# Side-chain swaps in a nanobody against a Clostridium botulinum DUF1653 protein

The target is the DUF1653 domain-containing protein from Clostridium botulinum.

Target sequence: MKREIVCPAIYRHFKHSKDGVLNNYLYATMFISKPISEYENILNDLFNTIGVNIIAVRLTEDECNITLFEKEEQYYHNPKDSDEALIIYKALYDCSKFPYARPLNMFASEVDKEKYPEVQQKYRFEMVKY

Starting nanobody: QVQLQESGGGLVQPGGSLRLSCAASGFTVKNTYMYWVRQAPEKGLEWVSTISSSSSKIYYKDSVKGRFTVSRDNAKNTLYLQMNSLKPEDAAQYYCAADVERDDPFGFYRGQGTQVTVSS

A model of the two together, with the target as the first chain:
């Protein structure tokens, strides 16, 4: 079942309150990137200055930087970097130079209640309401 | 200052081979994707190949797969393109490009290029 993730929005990681210590594990979601089957075409547009911008992000699962492509406010990546949609987000508690990227479904997943039985938060990241 | 300088172009017959080099200076190549791009006369720029900083992710345009091999030597800050089984449609000015690790709207640098001519 797909959970919808809002961009832009502020999300709280469940370890924010895990041990009763207040910490500010807050993140701002930015956008969702999707793998593009026409990778060659978007690169041709980029090199010909046809409305394509690049964004460097840190892919958390591989701990490497990858390139995203923005065209008409839509965001894309090479499927060989990830064959899944990626959520792009920044930590609000540090001065990281790059936004993070991880598979959207992983960001949207539930807390493992067998491992963390005291956690009341259902999802690993929950949107902050105010 | 970021600089990229291509070399190794020349004239070959169809079916021949060439090895292009691109010397990079003025930036740290860590976490930097590098590219080969080409331009035929009266045509736009055309992407050819991409290689990640560790060489673990390598991509080719479909028409060159199996004929071209991209590689890099990070100790020498050099990008290579081995071109085999060259066809007339491969004739072009070849450029290397780097996605320099900066938050720049035009985050690519490319060199002056090197000419590849394929004639029967």
């Amino acid at each position: 079942m797909k959970r919808e993730i809002v961009c832009p929005a502020i999300y709280r990681h469940f370890k924010h309150s895990k041990d009763g210590v207040l910490n500010n594990y807050l993140y701002a979601t930015m956008f969702i990137s999707k793998p593009i089957s026409e990778y060659e075409n978007i690169l041709n547009d980029l090199f010909n200055t046809i409305g394509v911008n690049i964004i460097a992000v840190r892919l958390t699962e591989d701990e490497c930087n990858i390139t995203l492509f923005e065209k008409e406010e839509q965001y894309y990546h090479n499927p060989k970097d990830s064959d899944e949609a990626l959520i792009i987000y920044k930590a609000l508690y540090d001065c990281s130079k790059f936004p993070y990227a991880r598979p959207l479904n992983m960001f949207a997943s539930e807390v493992d209640k067998e491992k963390y039985p005291e956690v009341q938060q259902k999802y690993r990241f929950e949107m902050v309401k105010y | 200052q970021v600089q990229l300088q291509e070399s190794g172009g020349g004239l070959v017959q169809p079916g021949g081979s060439l090895r292009l080099s691109c010397a990079a200076s003025g930036f740290t190549v860590k976490n930097t994707y590098m590219y080969w791009v080409r331009q035929a006369p009266e045509k736009g720029l055309e992407w050819v190949s991409t290689i990640s900083s560790s060489s673990s992710k390598i991509y080719y345009k479909d028409s060159v797969k199996g004929r071209f091999t991209v590689s890099r030597d990070n100790a020498k800050n050099t990008l290579y393109l081995q071109m085999n089984s060259l066809k007339p449609e491969d004739a072009a000015q070849y450029y290397c490009a780097a996605d320099v690790e900066r938050d720049d709207p035009f985050g690519f640098y490319r060199g002056q290029g090197t000419q590849v001519t394929v004639s029967s």

Every structure and effect on binding here is a prediction model's presumably sensible guess, and none has been measured.

## 1. Tyr33Asp

Tyr33Asp, in the nanobody's CDR1, is predicted to strengthen binding. The starting design has no reliable placement on the target, whereas this mutant settles into one, with Asp33 just grazing target Thr67. So light a contact hardly explains the gain, though removing a bulky ring may let the surfaces fit together. This mutant becomes the parent.

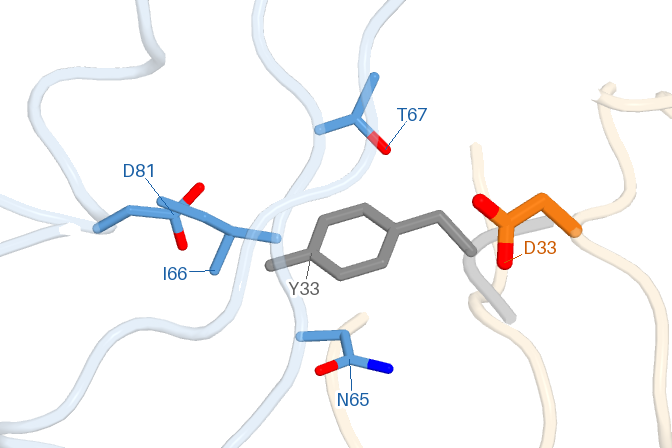
Tyr33Asp near target Thr67 and Asp81, with the old side chain in gray, the new one in orange and target residues in blue. These views use one predicted model apiece and draw its polar contacts as dashes; the description keeps to bonds found in a majority of the models.

## 2. Tyr35Phe

With Tyr35Phe in CDR1, predicted binding is much weaker. The parent's Tyr35 rests against target Phe47, and although phenylalanine keeps the ring, the mutant no longer docks convincingly. That suggests the hydroxyl matters, but the contacts do not show why.

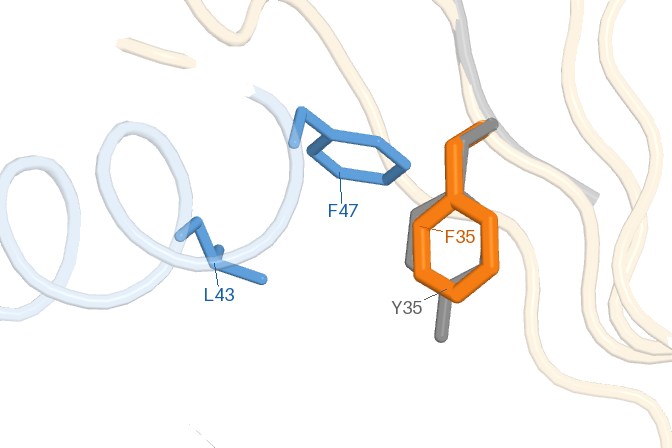
Tyr35Phe beside target Leu43 and Phe47.

## 3. Tyr35Met/Ala97Met/Arg102Val

Tyr35Met/Ala97Met/Arg102Val is far inferior to the parent by the score. Before the swaps, Tyr35 lies against target Phe47, while Ala97 and Arg102 in CDR3 brush target Phe47 and Phe98, respectively. Afterward the binding mode is uncertain. Two flexible methionines may fit around Phe47 less well than a flat ring and a methyl group, but no swap can be blamed individually.

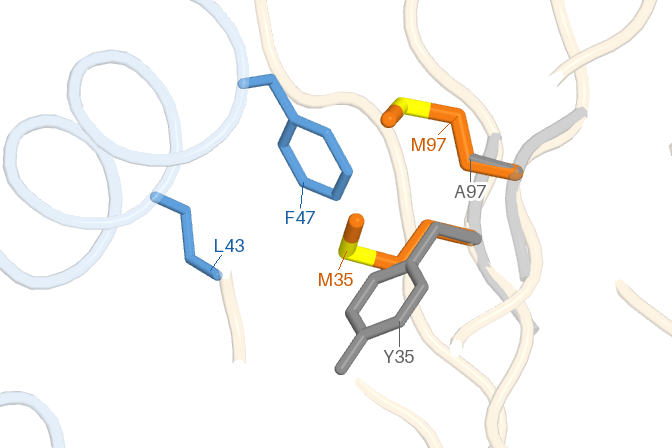
Tyr35Met and Ala97Met with target Leu43 and Phe47.

## 4. Ser53Pro/Phe108Gln

The pair Ser53Pro/Phe108Gln is predicted to weaken binding. Ser53 in CDR2 has no consistent partner, but Phe108 in CDR3 sits against target Leu46, Phe47 and Ile54. The mutant cannot be placed with confidence. Polar glutamine is probably a poor match for that greasy patch, and proline could also distort CDR2.

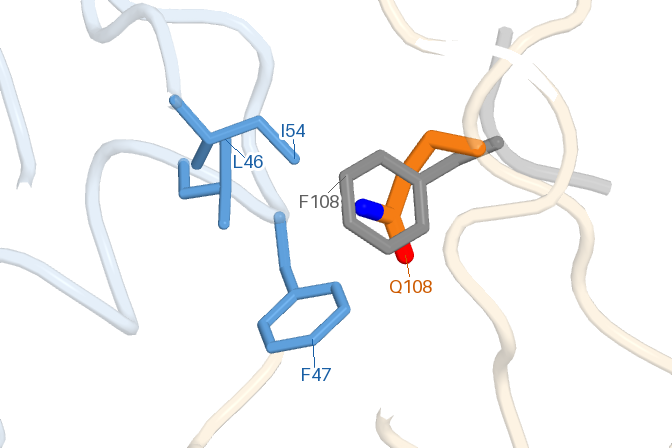
Phe108Gln next to target Leu46, Phe47 and Ile54.

## 5. Tyr35Met/Lys57Asn

Predicted binding is far weaker for Tyr35Met/Lys57Asn. The swaps remove the ring that meets target Phe47 and the CDR2 charge that forms a salt bridge with target Asp81, and no dependable complex emerges. Either loss could contribute, although mutant 2 already shows how sensitive position 35 is.

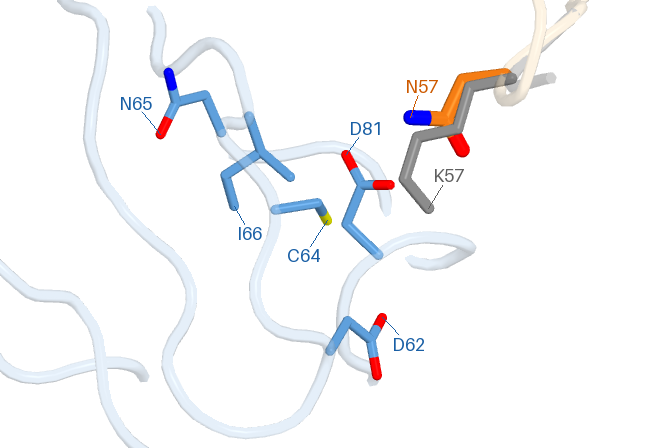
Lys57Asn with target residues including Asp62, Cys64 and Asp81.

## 6. Tyr35Val/Tyr59Lys/Phe108Met

Tyr35Val/Tyr59Lys/Phe108Met is predicted to weaken binding sharply. In the parent, Tyr35 and Phe108 share target Phe47, while Tyr59 in CDR2 leans on target Asn78 and hydrogen bonds to target Asp81. Without these rings the nanobody has no clear position. Valine and methionine are still hydrophobic, so shape may matter as well as greasiness, though Lys59 confounds that reading.

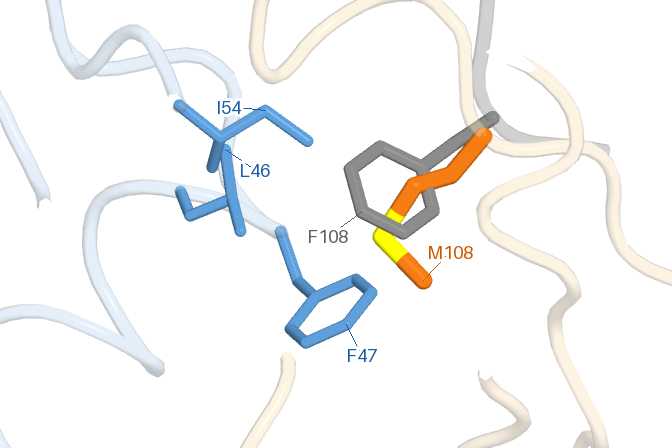
Phe108Met alongside target Leu46, Phe47 and Ile54.

## 7. Tyr35Asn/Tyr59Asn/Phe108Arg

By the score, Tyr35Asn/Tyr59Asn/Phe108Arg is inferior to the parent. The same rings that meet target Phe47 and Asn78 now give way to polar or charged groups, and the docking becomes unreliable. Burying such groups against a nonpolar surface is usually costly, which may apply at positions 35 and 108. The contacts do not explain why the drop is smaller than in mutant 6.

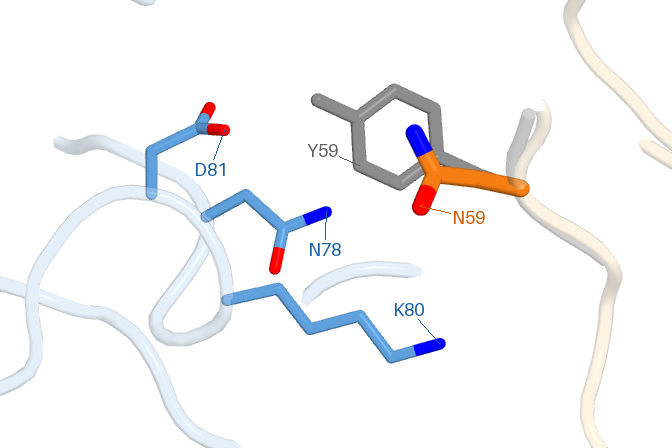
Tyr59Asn near target Asn78, Lys80 and Asp81.

## 8. Tyr35Arg/Asp99Tyr/Pro105Ala

Combining Tyr35Arg/Asp99Tyr/Pro105Ala makes predicted binding much weaker. In the parent's CDR3, Asp99 only skims target Ile54 and Pro105 makes no lasting contact. The mutant has no trustworthy placement. A charge where Tyr35 meets target Phe47 is a plausible cause, but the other swaps could reshape CDR3.

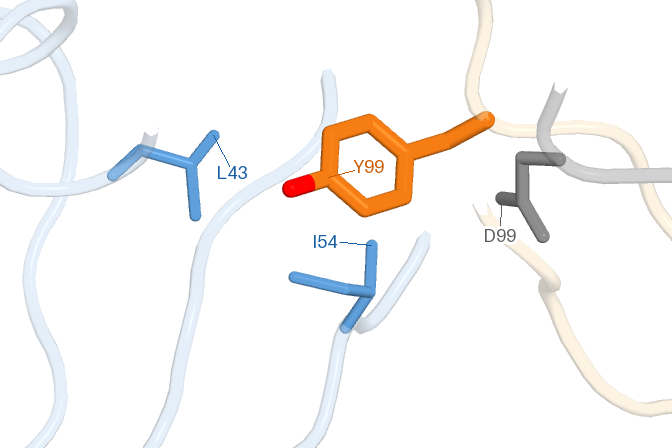
Asp99Tyr with target Leu43 and Ile54.

## 9. Tyr59Asn/Ala97Tyr/Phe108Val

Tyr59Asn/Ala97Tyr/Phe108Val comes out far inferior by the score. Tyr35 stays this time, yet the complex is still poorly defined. Asparagine may fall short of Tyr59's target partners, Asn78 and Asp81, and valine offers the hydrophobic patch less surface than Phe108. Tyrosine may also be too large where Ala97 just reaches target Phe47.

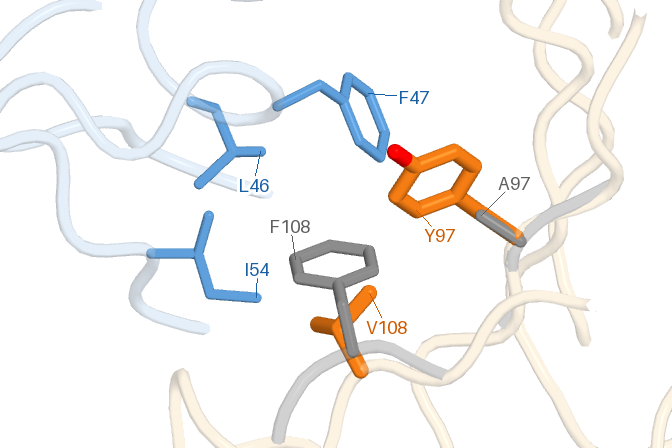
Phe108Val and Ala97Tyr beside target Leu46, Phe47 and Ile54.

## 10. Tyr35Val/Asp99Trp

For Tyr35Val/Asp99Trp, predicted binding is weaker. One ring is taken from beside target Phe47, and a larger one is added where Asp99 lightly touches target Ile54. The model finds no firm arrangement, so whatever tryptophan may offer, it does not appear to make up for the missing tyrosine.

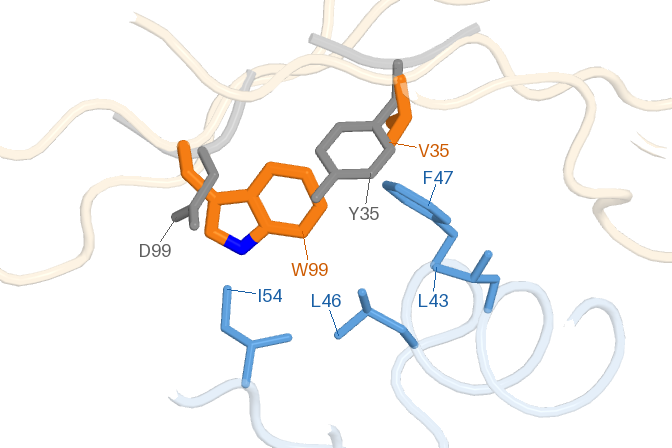
Asp99Trp and Tyr35Val with target Leu43, Leu46, Phe47 and Ile54.

## 11. Phe108Tyr

On its own, Phe108Tyr is predicted to weaken binding. Tyr108 still lies against target Phe47 and adds a hydrogen bond to its backbone, but gives up phenylalanine's contacts with target Leu46 and Ile54. Broad nonpolar packing seems to be worth more here than the new hydrogen bond.

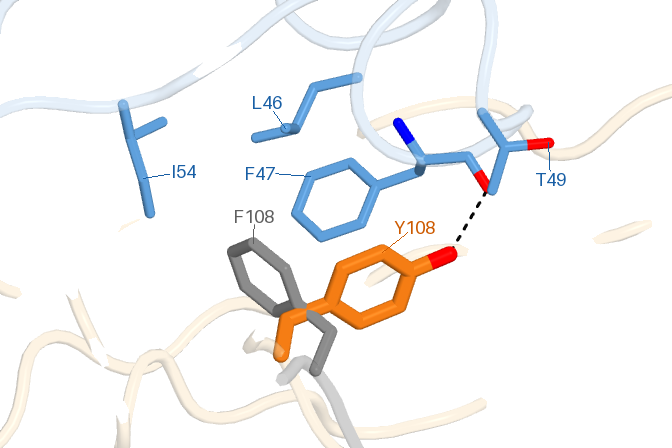
Phe108Tyr among target Leu46, Phe47, Thr49 and Ile54.

## 12. Tyr59Arg

The single swap Tyr59Arg is far inferior by the score. Arginine could in principle pair with target Asp81, to which Tyr59 hydrogen bonds, but the mutant has no settled binding mode. The ring's fit against target Asn78 is probably important in this parent, which still carries only Tyr33Asp.

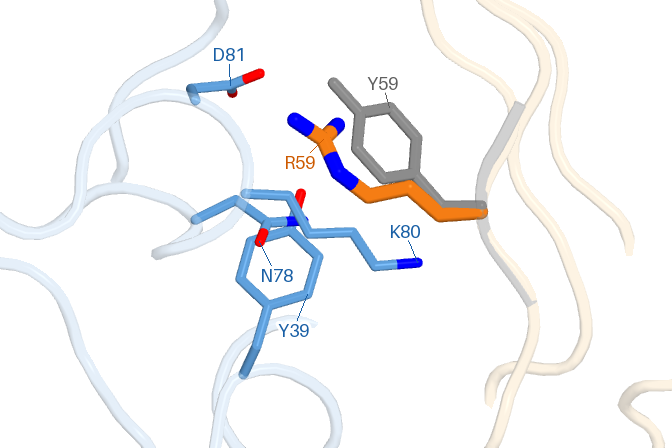
Tyr59Arg with target Tyr39, Asn78, Lys80 and Asp81.

## 13. Lys57Met/Glu101Ile

Lys57Met/Glu101Ile is predicted to strengthen binding. Position 57 trades its salt bridge with target Asp81 for packing against target Asn78 and Lys80. In CDR3, where Glu101 has no regular partner, Ile101 nestles against target Asn65 and Ile66.

The nanobody also shifts. Its Asp33 gains a salt bridge with target Lys80 and its Tyr35 reaches target Leu43, while its Glu46 comes near the like-charged target Glu40. Binder Trp47 leaves target Phe47, and binder Tyr59 loses its hold on target Asn78 and Asp81. The gains apparently outweigh these costs, and both swaps enter the parent without either being isolated.

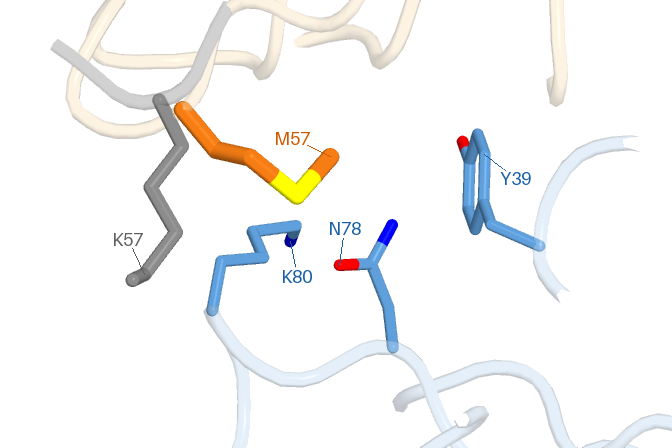
Lys57Met near target Tyr39, Asn78 and Lys80.

## 14. Ser52Ile/Ile101Glu/Arg102Leu

Against the new parent, Ser52Ile/Ile101Glu/Arg102Leu gives much weaker predicted binding. It replaces Ser52 against target Lys80, Ile101 against target Asn65 and Ile66, and Arg102 at the edge of target Phe98, leaving the docking uncertain. This fits a useful role for Ile101, but the accompanying swaps prevent a clean test.

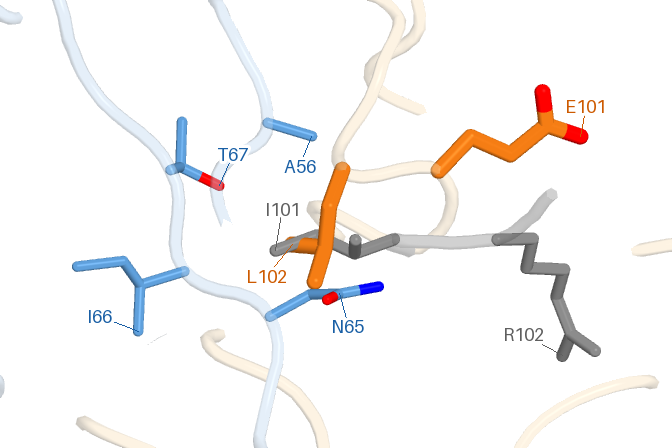
Ile101Glu and Arg102Leu beside target Ala56, Asn65, Ile66 and Thr67.

## 15. Met57Tyr/Asp104Gly/Phe106Leu

Met57Tyr/Asp104Gly/Phe106Leu is superior by the score. Tyr57 keeps methionine's contact with target Lys80 but not with target Asn78, which now hydrogen bonds to binder Tyr59. In CDR3, Leu106 meets target Phe98 in place of Phe106's target partners, Ile54, Ala56 and Thr67. Position 104 has no stable contact before or after, so any effect of glycine presumably comes through loop shape or charge. All three swaps are carried forward.

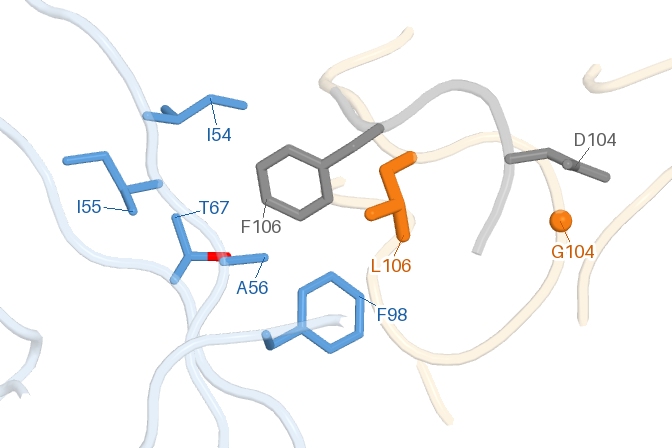
Phe106Leu and Asp104Gly with target Ile54, Ala56, Thr67 and Phe98.

## 16. Lys30Ser/Ser52Leu/Ser54Arg

Predicted binding is stronger with Lys30Ser/Ser52Leu/Ser54Arg. Ser54 in CDR2 has no persistent partner, whereas Arg54 forms salt bridges with target Asp62 and Asp81, hydrogen bonds to the Asp81 backbone and lies against target Cys64. Leu52 keeps serine's contact with target Lys80 and adds target Asn78, while position 30 remains unengaged.

Elsewhere, binder Trp47 regains target Phe47 and binder Arg102 hydrogen bonds to the backbone of target Asn65. Binder Asp33 loses its salt bridge with target Lys80 and sits near the like-charged Asp81. Arginine's reach into the acidic pair is an attractive explanation for the gain, but the swaps are tested, and kept, as a set.

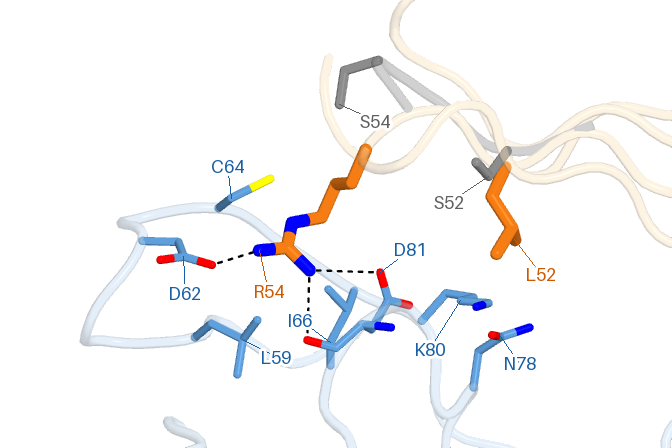
Ser54Arg and Ser52Leu among target Asp62, Cys64, Asn78, Lys80 and Asp81.

## The resulting design and what the predictions favor

Mutant 16 is the best overall, with far stronger predicted binding than the start. It carries Lys30Ser/Tyr33Asp/Ser52Leu/Ser54Arg/Lys57Tyr/Glu101Ile/Asp104Gly/Phe106Leu.

Final nanobody: QVQLQESGGGLVQPGGSLRLSCAASGFTVSNTDMYWVRQAPEKGLEWVSTILSRSSYIYYKDSVKGRFTVSRDNAKNTLYLQMNSLKPEDAAQYYCAADVIRDGPLGFYRGQGTQVTVSS

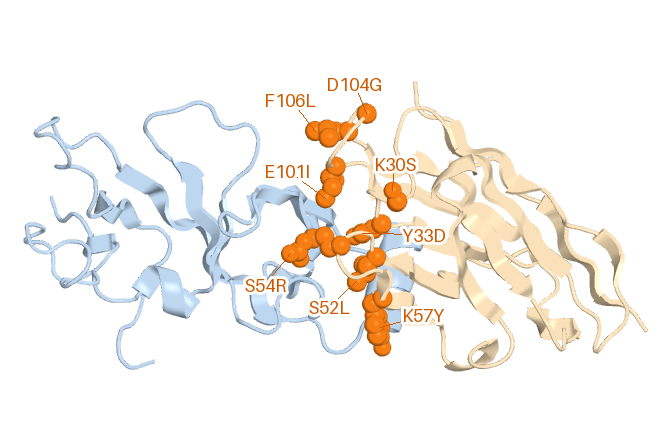
The whole final complex, with the target in pale blue, the nanobody in pale orange and side chains that differ from the start as orange spheres.

The predictions favor a binder that surrounds target Phe47 with nonpolar surface, supplied here by Tyr35, Ala97 and Phe108 together with framework Val37, Leu45 and Trp47. Around target Asn78 and Lys80 they favor uncharged packing from Leu52, Tyr57 and Tyr59. A long, positive side chain at binder position 54 appears to suit target Asp62 and Asp81, and a hydrophobic one at 101 appears to suit the target strand at Asn65 and Ile66. Aspartate is preferred to tyrosine at 33 in the starting design, though its charge may not be ideal in the final one.

The clearest swaps to avoid are those that fare poorly alone: Tyr35Phe, Phe108Tyr and Tyr59Arg. Every mutant that replaces one of these three aromatic residues has weaker predicted binding, even when the difference is a single hydroxyl. The predictions favor keeping those rings and building new contacts from the surrounding loops.